User: The target is the probable chromosome-partitioning protein ParB from Alphaproteobacteria.

Target sequence: MAEKIKKRQLGRGLASLLGEEGEAKGFKNETNSDIFSIPIEDIEASKIQPRKEFNDDEILALSKSIESQGILQPILIRQHASKEKKYEIIAGERRWRAAQIAKIHEIPVILKDFDDHDALEISLMENLQRQDLNPLEESEGYLRLVEDFGNTQEQIADRLGKSRSYVANMLRLIKLPVFVQDLVREKKISVGHAKVLLTSEDPEGLAKIILEKDLSVRETEKIFSKYSDSVTGRSESHHNKRGGKKDANILSLEKDISSLLGIKTVINYDEKKGGKLSLFYKTLDQLDKLLLLLRGKN

Starting binder: DDDDDFNEFIRVLIEVLEEVRAEQARRIAEAGDEDEDEENEIPIEFVLDDDGRWVLVRVKFGDGSTLLYLYRLR

Co-folded model of the target and the binder:
């Protein structure tokens, strides 16, 4: 019984390693057919991607689970570049560290022949599947997959089980000013707020308003939709041309207000989008005159 | 109530002009050459909500920087 099982597993493993395509059914489905046990001391941490800081309590908890159940998911390794009979971790460093604490002598592994570039990509993909990533860590990881590994947004979405739109939005978060990114990182604004800010000419100014007024995402969308239209309005040089002639009543009102205030005044009105009033000043004296006039006319 | 809305808008306008004046004075002190920018008109834009409950205020300075304010009117 045991010898028959060993023989079948060994044959599949050797066939895969030797490149025998006719018996490659094992490479497709069963991790058991590709899994080998090796001494834990033969495995070293990745040099290509320095390990990120690990939560000691999390690793200790994983170690206790490994003591009782063993390692259920094999660790992905490759041949060490410079040390014969040594291996480098591609994926599963948390399990390897926990196994060391649990004093496990041999661990299940899958050996793959990846170069540094491919190994780094796979390691990055595994890290991106973690549930404890903040949005900006996730965004930076997606950016590396695009820039360093040539992945398309669609490929990233497929491989990580995300929608393409989700990946696109996450990639755009990094384009926000560092001030805004820090607010997202500190959870002072949500990703939903940040998405609204992506369409803004002044993301920092709008972010400060969101904080000051404690705006919801929906309130932010309503208010800043009008702001975005105002700022991105059709070319300024063509604005008068497209609008045709202003209403004579509006032109008269502009002239009356300009005369009253002593500064250039422009009124744009659209029944559907609402109104815009623009006051143009040049000097502090003009502002002072405006303030005196308005305070005296209470 | 129309008088109340007008007075509220005037209050907001005064508040905005005070903030803009303070910021302009700060920029002039920092730059030290106020007279050279007298020909540049600086717009203070007031964008009203459809229902007239909010006003978004933008000041766009000559260097491309902006100030933004959001005021509730009712």
């Amino acid at each position: 019984m045991a010898e028959k099982i060993k023989k079948r597993q060994l044959g599949r493993g050797l066939a895969s390693l030797l490149g025998e395509e006719g018996e490659a059914k094992g490479f497709k489905n069963e991790t058991n057919s590709d899994i080998f046990s090796i001494p834990i001391e033969d495995i070293e941490a990745s040099k290509i991607q320095p390990r990120k800081e690990f939560n000691d309590d999390e690793i200790l908890a994983l170690s206790k689970s490994i003591e009782s159940q063993g390692i259920l998911q094999p660790i992905l390794i490759r041949q060490h570049a410079s040390k014969e009979k040594k291996y480098e971790i591609i994926a599963g460093e948390r399990r390897w560290r926990a196994a060391q604490i649990a004093k496990i002598h041999e661990i299940p592994v899958i050996l793959k022949d990846f170069d540094d570039h491919d190994a780094l990509e796979i390691s990055l993909m595994e890290n991106l599947q973690r549930q404890d990533l903040n949005p900006l860590e996730e965004s930076e990881g997606y950016l590396r997959l695009v820039e360093d590994f040539g992945n398309t947004q669609e490929q990233i979405a497929d491989r990580l089980g995300k929608s393409r739109s989700y990946v696109a939005n996450m990639l755009r978060l990094i384009k926000l000013p560092v001030f805004v990114q820090d607010l997202v990182r500190e959870k002072k604004i949500s990703v939903g707020h940040a998405k609204v800010l992506l369409t803004s000419e002044d993301p920092e100014g709008l972010a400060k308003i969101i904080l000051e007024k404690d705006l919801s995402v929906r309130e932010t969308e309503k208010i800043f939709s009008k702001y975005s239209d105002s700022v991105t309005g059709r070319s300024e040089s063509h604005h008068n041309k497209r609008g045709g002639k202003k209403d004579a009543n509006i032109l008269s009102l502009e002239k009356d207000i300009s005369s009253l205030l002593g500064i250039k005044t422009v009124i744009n009105y659209d029944e559907k989008k609402g109104g815009k009033l623009s006051l143009f000043y040049k000097t502090l004296d003009q502002l002072d005159k405006l303030l005196l006039l308005l305070r005296g006319k209470n | 109530d129309d008088d109340d809305d007008f007075n509220e808008f005037i209050r907001v306008l005064i508040e905005v002009l005070e903030e803009v004046r303070a910021e302009q004075a700060r920029r002039i002190a920092e730059a030290g050459d106020e007279d050279e920018d007298e020909e540049n008109e600086i717009p203070i834009e007031f964008v009203l909500d459809d229902d007239g409950r909010w006003v978004l205020v933008r000041v766009k300075f000559g260097d491309g920087s902006t100030l933004l304010y959001l005021y509730r009117l009712r």

Model: All structures and binding effects described here are computed predictions, not measurements.

User: What does the first trial, L17W/Q24M/E45Y/L68N, do to the binder?

Model: It is expected to reduce affinity sharply, so the starting design remains the baseline. In the binder's helix, W17 reaches more target leucines, but M24 loses a hydrogen bond to target Y281. In the third strand, N68 gains a hydrogen bond to target D202 but leaves G205, L206 and Y227. These losses may outweigh the gains, though the pose also moves.

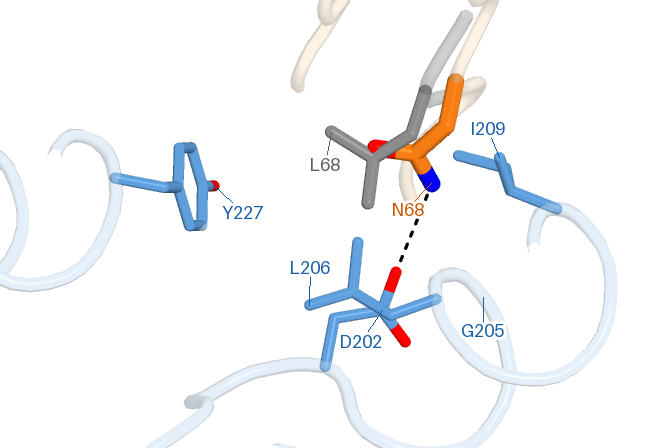
L68N near target D202, L206 and Y227, with the old side chain gray, the new one orange and target residues blue. Only one of the repeated predictions is pictured each time, with dashes for its possible hydrogen bonds; a bond that most other predictions lack is treated as absent in the text.

User: What about D5A/Q24H/P43W/E45I?

Model: This is expected to be a stronger binder, and it becomes the baseline. In the first strand, P43 touched only target F280, whereas in the shifted pose W43 spreads across Y227, S230, V231, K276 and S278. I45 adds target K226 and Y227, A5 meets E271, and H24 keeps the hydrogen bond to Y281. The broader nonpolar contact plausibly helps, but no edit is tested alone.

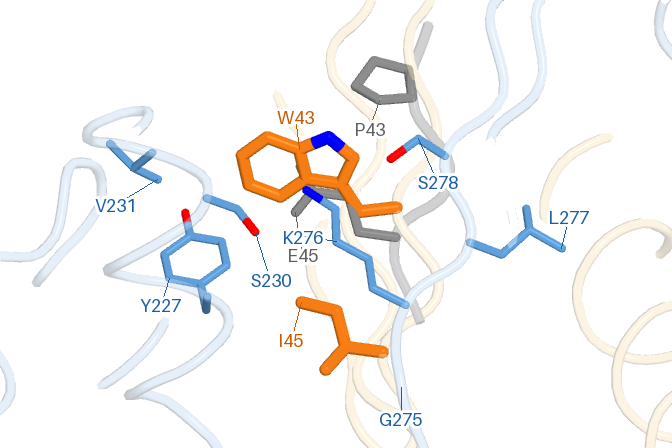
P43W/E45I near target Y227, V231 and K276, with the old binder laid onto the new pose.

User: How does L56F/F61W/Y69E compare?

Model: It is predicted to be beneficial, and all three edits join the baseline. In the second strand, F56 keeps leucine's contacts with target F224 and Y227 and also reaches L206. W61 and E69 only graze the target, like their predecessors, so a better fit of the ring in this hydrophobic patch is the likeliest explanation.

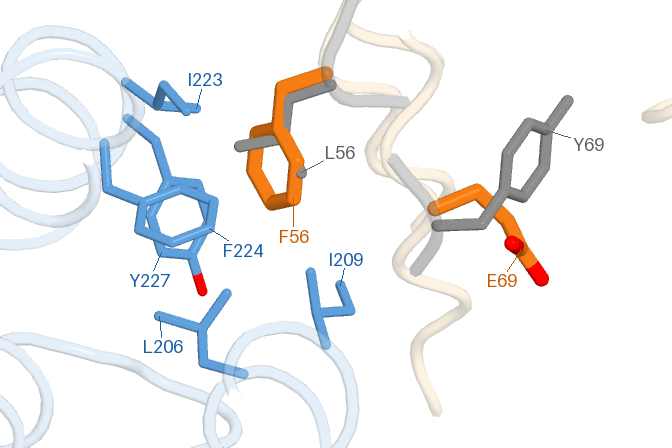
L56F/Y69E with target L206, I209, F224 and Y227.

User: And I28L/T66V/L68F?

Model: The variant is far inferior by the score and is dropped. L28 still touches target L284, but V66 lacks the hydroxyl that bonded to D202. Neither V66 nor F68 holds a lasting contact, which suggests that this part of the third strand loses its grip.

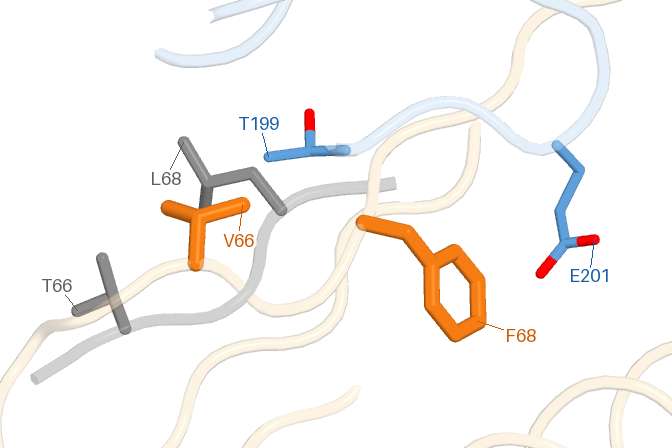
L68F/T66V near target T199 and E201, with the old binder laid onto the new pose.

User: What happens with E39M/N40D/D49Q/T66R?

Model: A much weaker binder is expected, so the baseline stands. As the pose moves, D40 loses the backbone pairing with target Y281, Q49 the salt bridge to K222, and R66 the hydrogen bond to D202. Any of these polar anchors could matter.

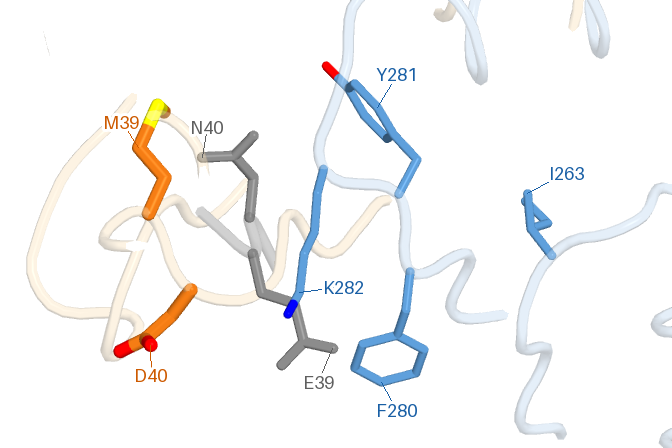
N40D/E39M beside target F280, Y281 and K282.

User: How does A5L/F6Q/R21Y fare?

Model: It is predicted to be strongly deleterious and is discarded. Early in the helix, L5 leaves target E271, and polar Q6 gives up the ring's contacts with N249 and I250. Y21 still lies against target L287 and D288 but has no charge to form arginine's salt bridge.

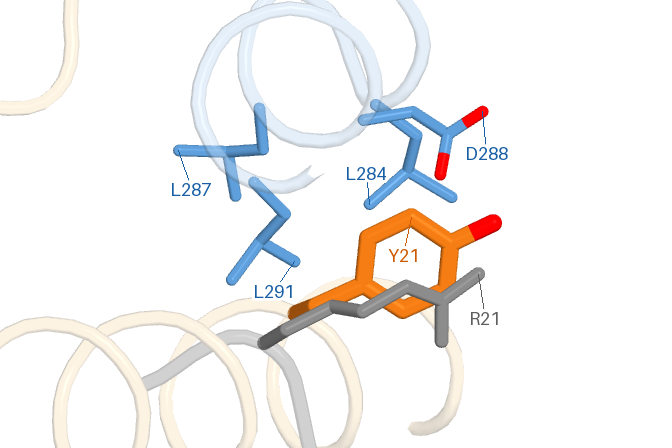
R21Y among target L284, L287, D288 and L291.

User: What comes of D2F/E38D/D51E?

Model: These edits are expected to reduce affinity greatly and are not kept. F2 removes a like-charge pairing with target E271 but finds no partner. E51 keeps its negative charge yet loses the salt bridge to target K222, so reach may matter in this loop. The pose shifts too, and binder F6 loses its contacts.

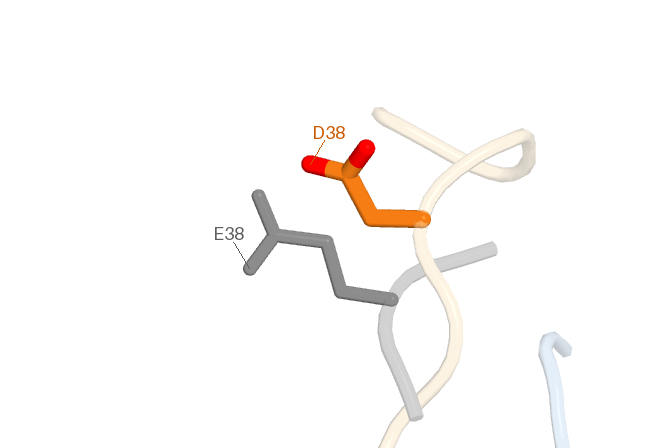
E38D, with the old binder laid onto the new pose and no target residue close enough to draw.

User: And F6Y/N7Q/V20I/L70E?

Model: By the score this is far inferior, leaving the baseline unchanged. L70 nestled against target I209, L215 and I223, with a hydrogen bond to K213 involving the backbone. E70 keeps none of this, probably because a charge suits that greasy patch poorly. Y6 also loses target I250.

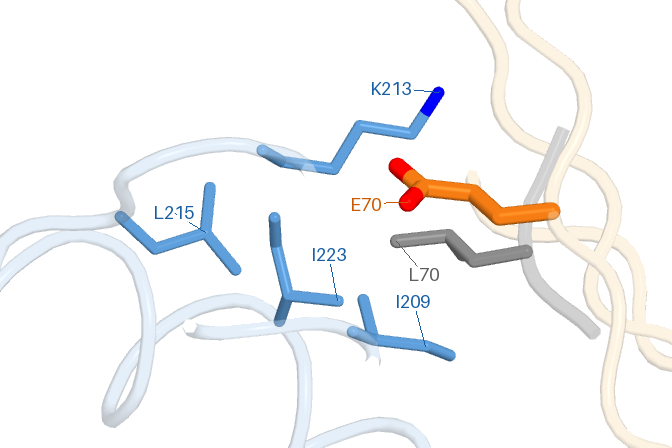
L70E with target I209, K213, L215 and I223.

User: What does F9Y/I14R/F46L/F56E do?

Model: It is expected to be a far weaker binder and is set aside. R14 puts a positive charge beside target R295, while E56 retains only F224 of its hydrophobic neighbors. Both Y9 and L46 lose target Y269. Repulsion and lost aromatic contact probably add up.

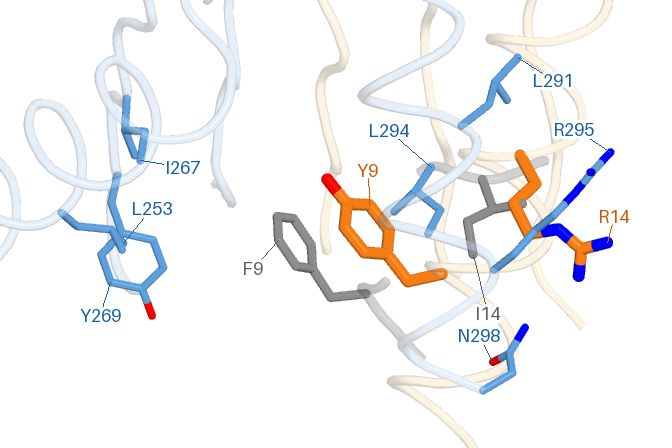
I14R/F9Y near target Y269, L294 and R295.

User: How about L17M/E36A/V47L/R58E?

Model: The predicted effect is strongly deleterious, so nothing carries forward. M17 preserves contact with target L290 and L291, but L47 leaves I223 as the pose changes. Reversing the charge at 58 removes the salt bridge to target E201 and the contact with Y227, a plausible source of harm.

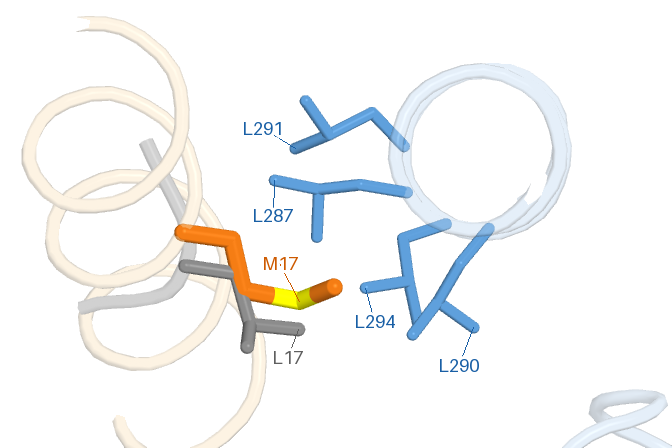
L17M near target L290 and L291, with the old binder laid onto the new pose.

User: What is the result for F9I/I28V/L68F?

Model: It is predicted to be neutral, and the baseline stays. I9 retains target I250 and Y269, while the smaller V28 only brushes L284. F68 keeps leucine's partners and adds target I209 and Y227. Phenylalanine can therefore fit here, which points to T66V, I28L or the combination as the trouble in trial 4.

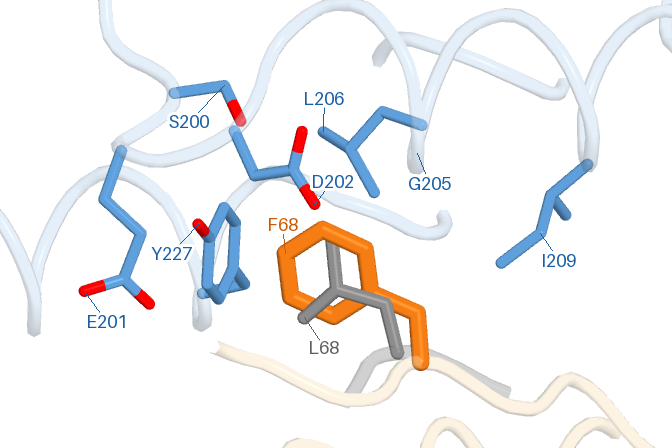
L68F among target D202, L206, I209 and Y227.

User: And A25E/W43P/L68Q?

Model: Affinity is expected to fall steeply, and the edits are dropped. Restoring proline trades tryptophan's broad footprint for target F280 alone, and binder I42 returns to its original backbone partner, Y281. This hints that W43 helps set how the strands align. Q68 also changes, hydrogen bonding to target D202 but losing G205.

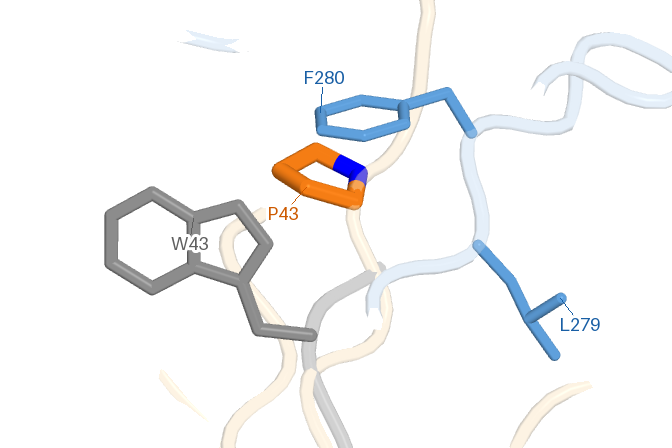
W43P near target L279 and F280, with the old binder laid onto the new pose.

User: What follows from L13I/R21V/E69G/L70M?

Model: The baseline holds, as this variant is far inferior by the score. In a shifted pose, I13 loses target L294 and V21 loses the salt bridge to D288. M70 is nonpolar yet keeps no stable contact, so shape may count as well as hydrophobicity.

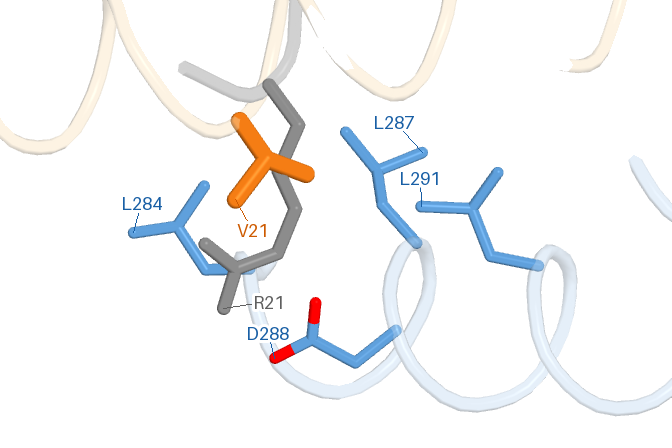
R21V near target L287 and D288, with the old binder laid onto the new pose.

User: How does F6Q/I10Q/N40D/I45N do?

Model: It is predicted to be severely deleterious and is not kept. No reliable binding arrangement emerges, so the new contacts are unknown. In the baseline, F6 meets target I250, I10 meets L253 and L294, and I45 meets Y227. Making all three polar plausibly removes too much hydrophobic surface.

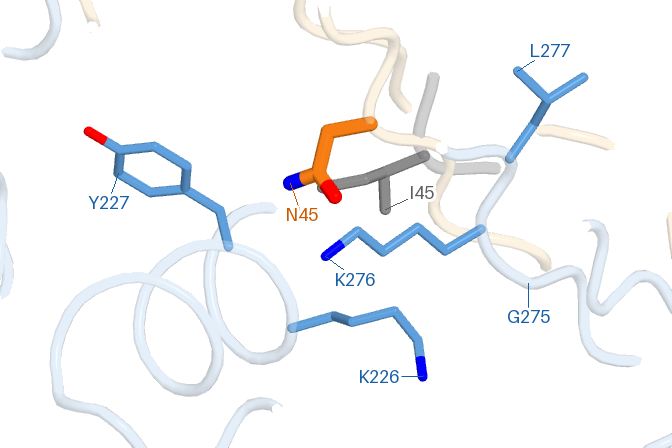
I45N near target K226, Y227 and K276, with the variant laid onto the baseline's pose.

User: What about R11N/E18V/I28V/D51Q?

Model: This is expected to bind much more weakly and is discarded. V18 still touches target L291 but cannot form a salt bridge with R295, and Q51 likewise loses K222. Since I28V also appeared in a neutral trial, the lost charge pairs are likelier causes.

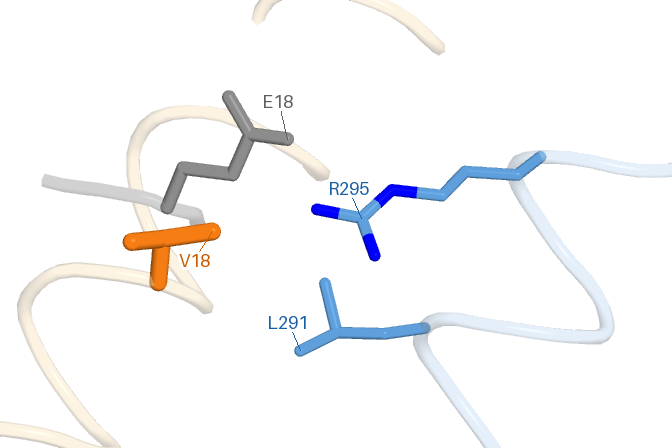
E18V beside target L291 and R295.

User: And F9L/F46Y/L68I/L70I?

Model: A large reduction in affinity is expected, so the baseline remains. L9 loses target I250, Y46 loses G274, I68 trades G205 and L206 for I209, and I70 loses L215 and the hydrogen bond to K213. Isoleucine branches closer to the backbone than leucine, which may spoil the fit.

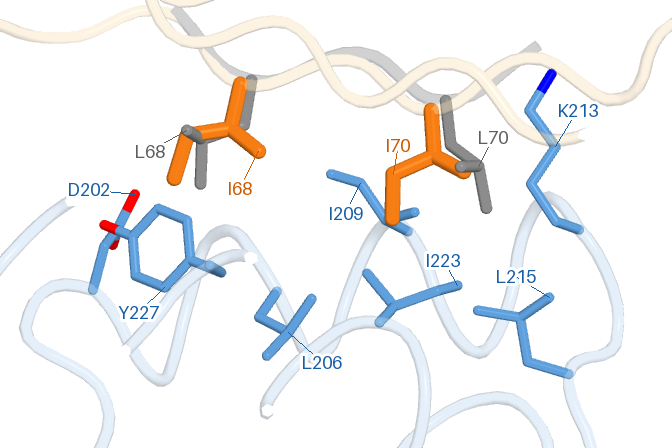
L68I/L70I with target L206, I209, K213 and L215.

User: What does H24L/N40F/W43T do?

Model: It is far inferior by the score and is dropped. Its placement on the target is too uncertain to describe. Leucine cannot make H24's hydrogen bond to target Y281, and threonine is too small to cover W43's footprint, but these remain inferences.

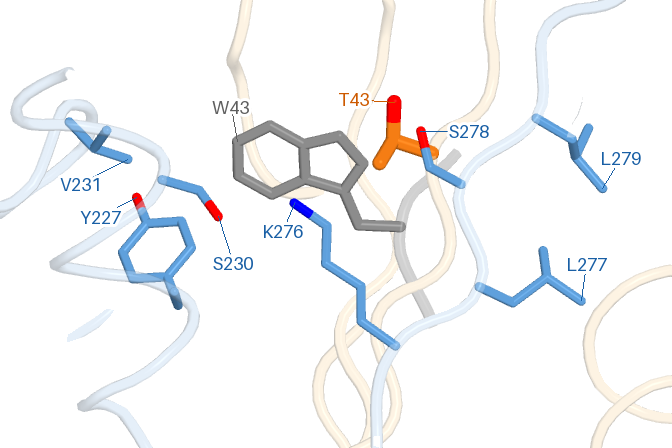
W43T near target Y227, V231 and K276, with the variant laid onto the baseline's pose.

User: Which design is best overall?

Model: The baseline from trial 3, carrying D5A/Q24H/P43W/E45I/L56F/F61W/Y69E, is expected to be a much stronger binder than the start, and its interface is confidently predicted.

Final binder: DDDDAFNEFIRVLIEVLEEVRAEHARRIAEAGDEDEDEENEIWIIFVLDDDGRWVFVRVKWGDGSTLLELYRLR

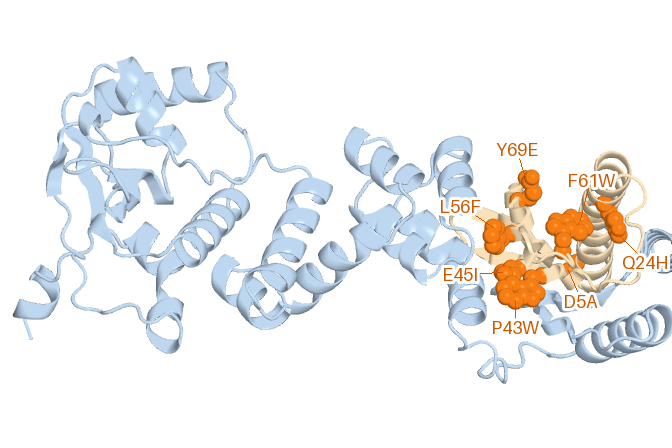
The whole final complex, with the target pale blue, the binder pale orange and side chains that differ from the start as orange spheres.

User: What does this target want from a binder?

Model: The predictions favor a first strand that pairs its backbone with target G275, L277, L279 and Y281, carrying tryptophan at 43, isoleucine at 45 and phenylalanine at 46. They also favor nonpolar helix residues at 6, 9, 10, 13, 14 and 17, facing target I250, Y269 and the leucines around L294. Binder F56, leucine or phenylalanine at 68, and L70 cover the target's hydrophobic patch around L206, I209 and I223.

Polar anchors complete the interface, pairing binder with target: E18 with R295, R21 with D288, D49 and D51 with K222, R58 with E201, H24 with Y281, and T66 with D202. Because edits came in groups, these roles are inferred. The predictions argue against shrinking W43, putting polar groups into the hydrophobic patches, removing or reversing paired charges, and assuming that similar side chains are interchangeable.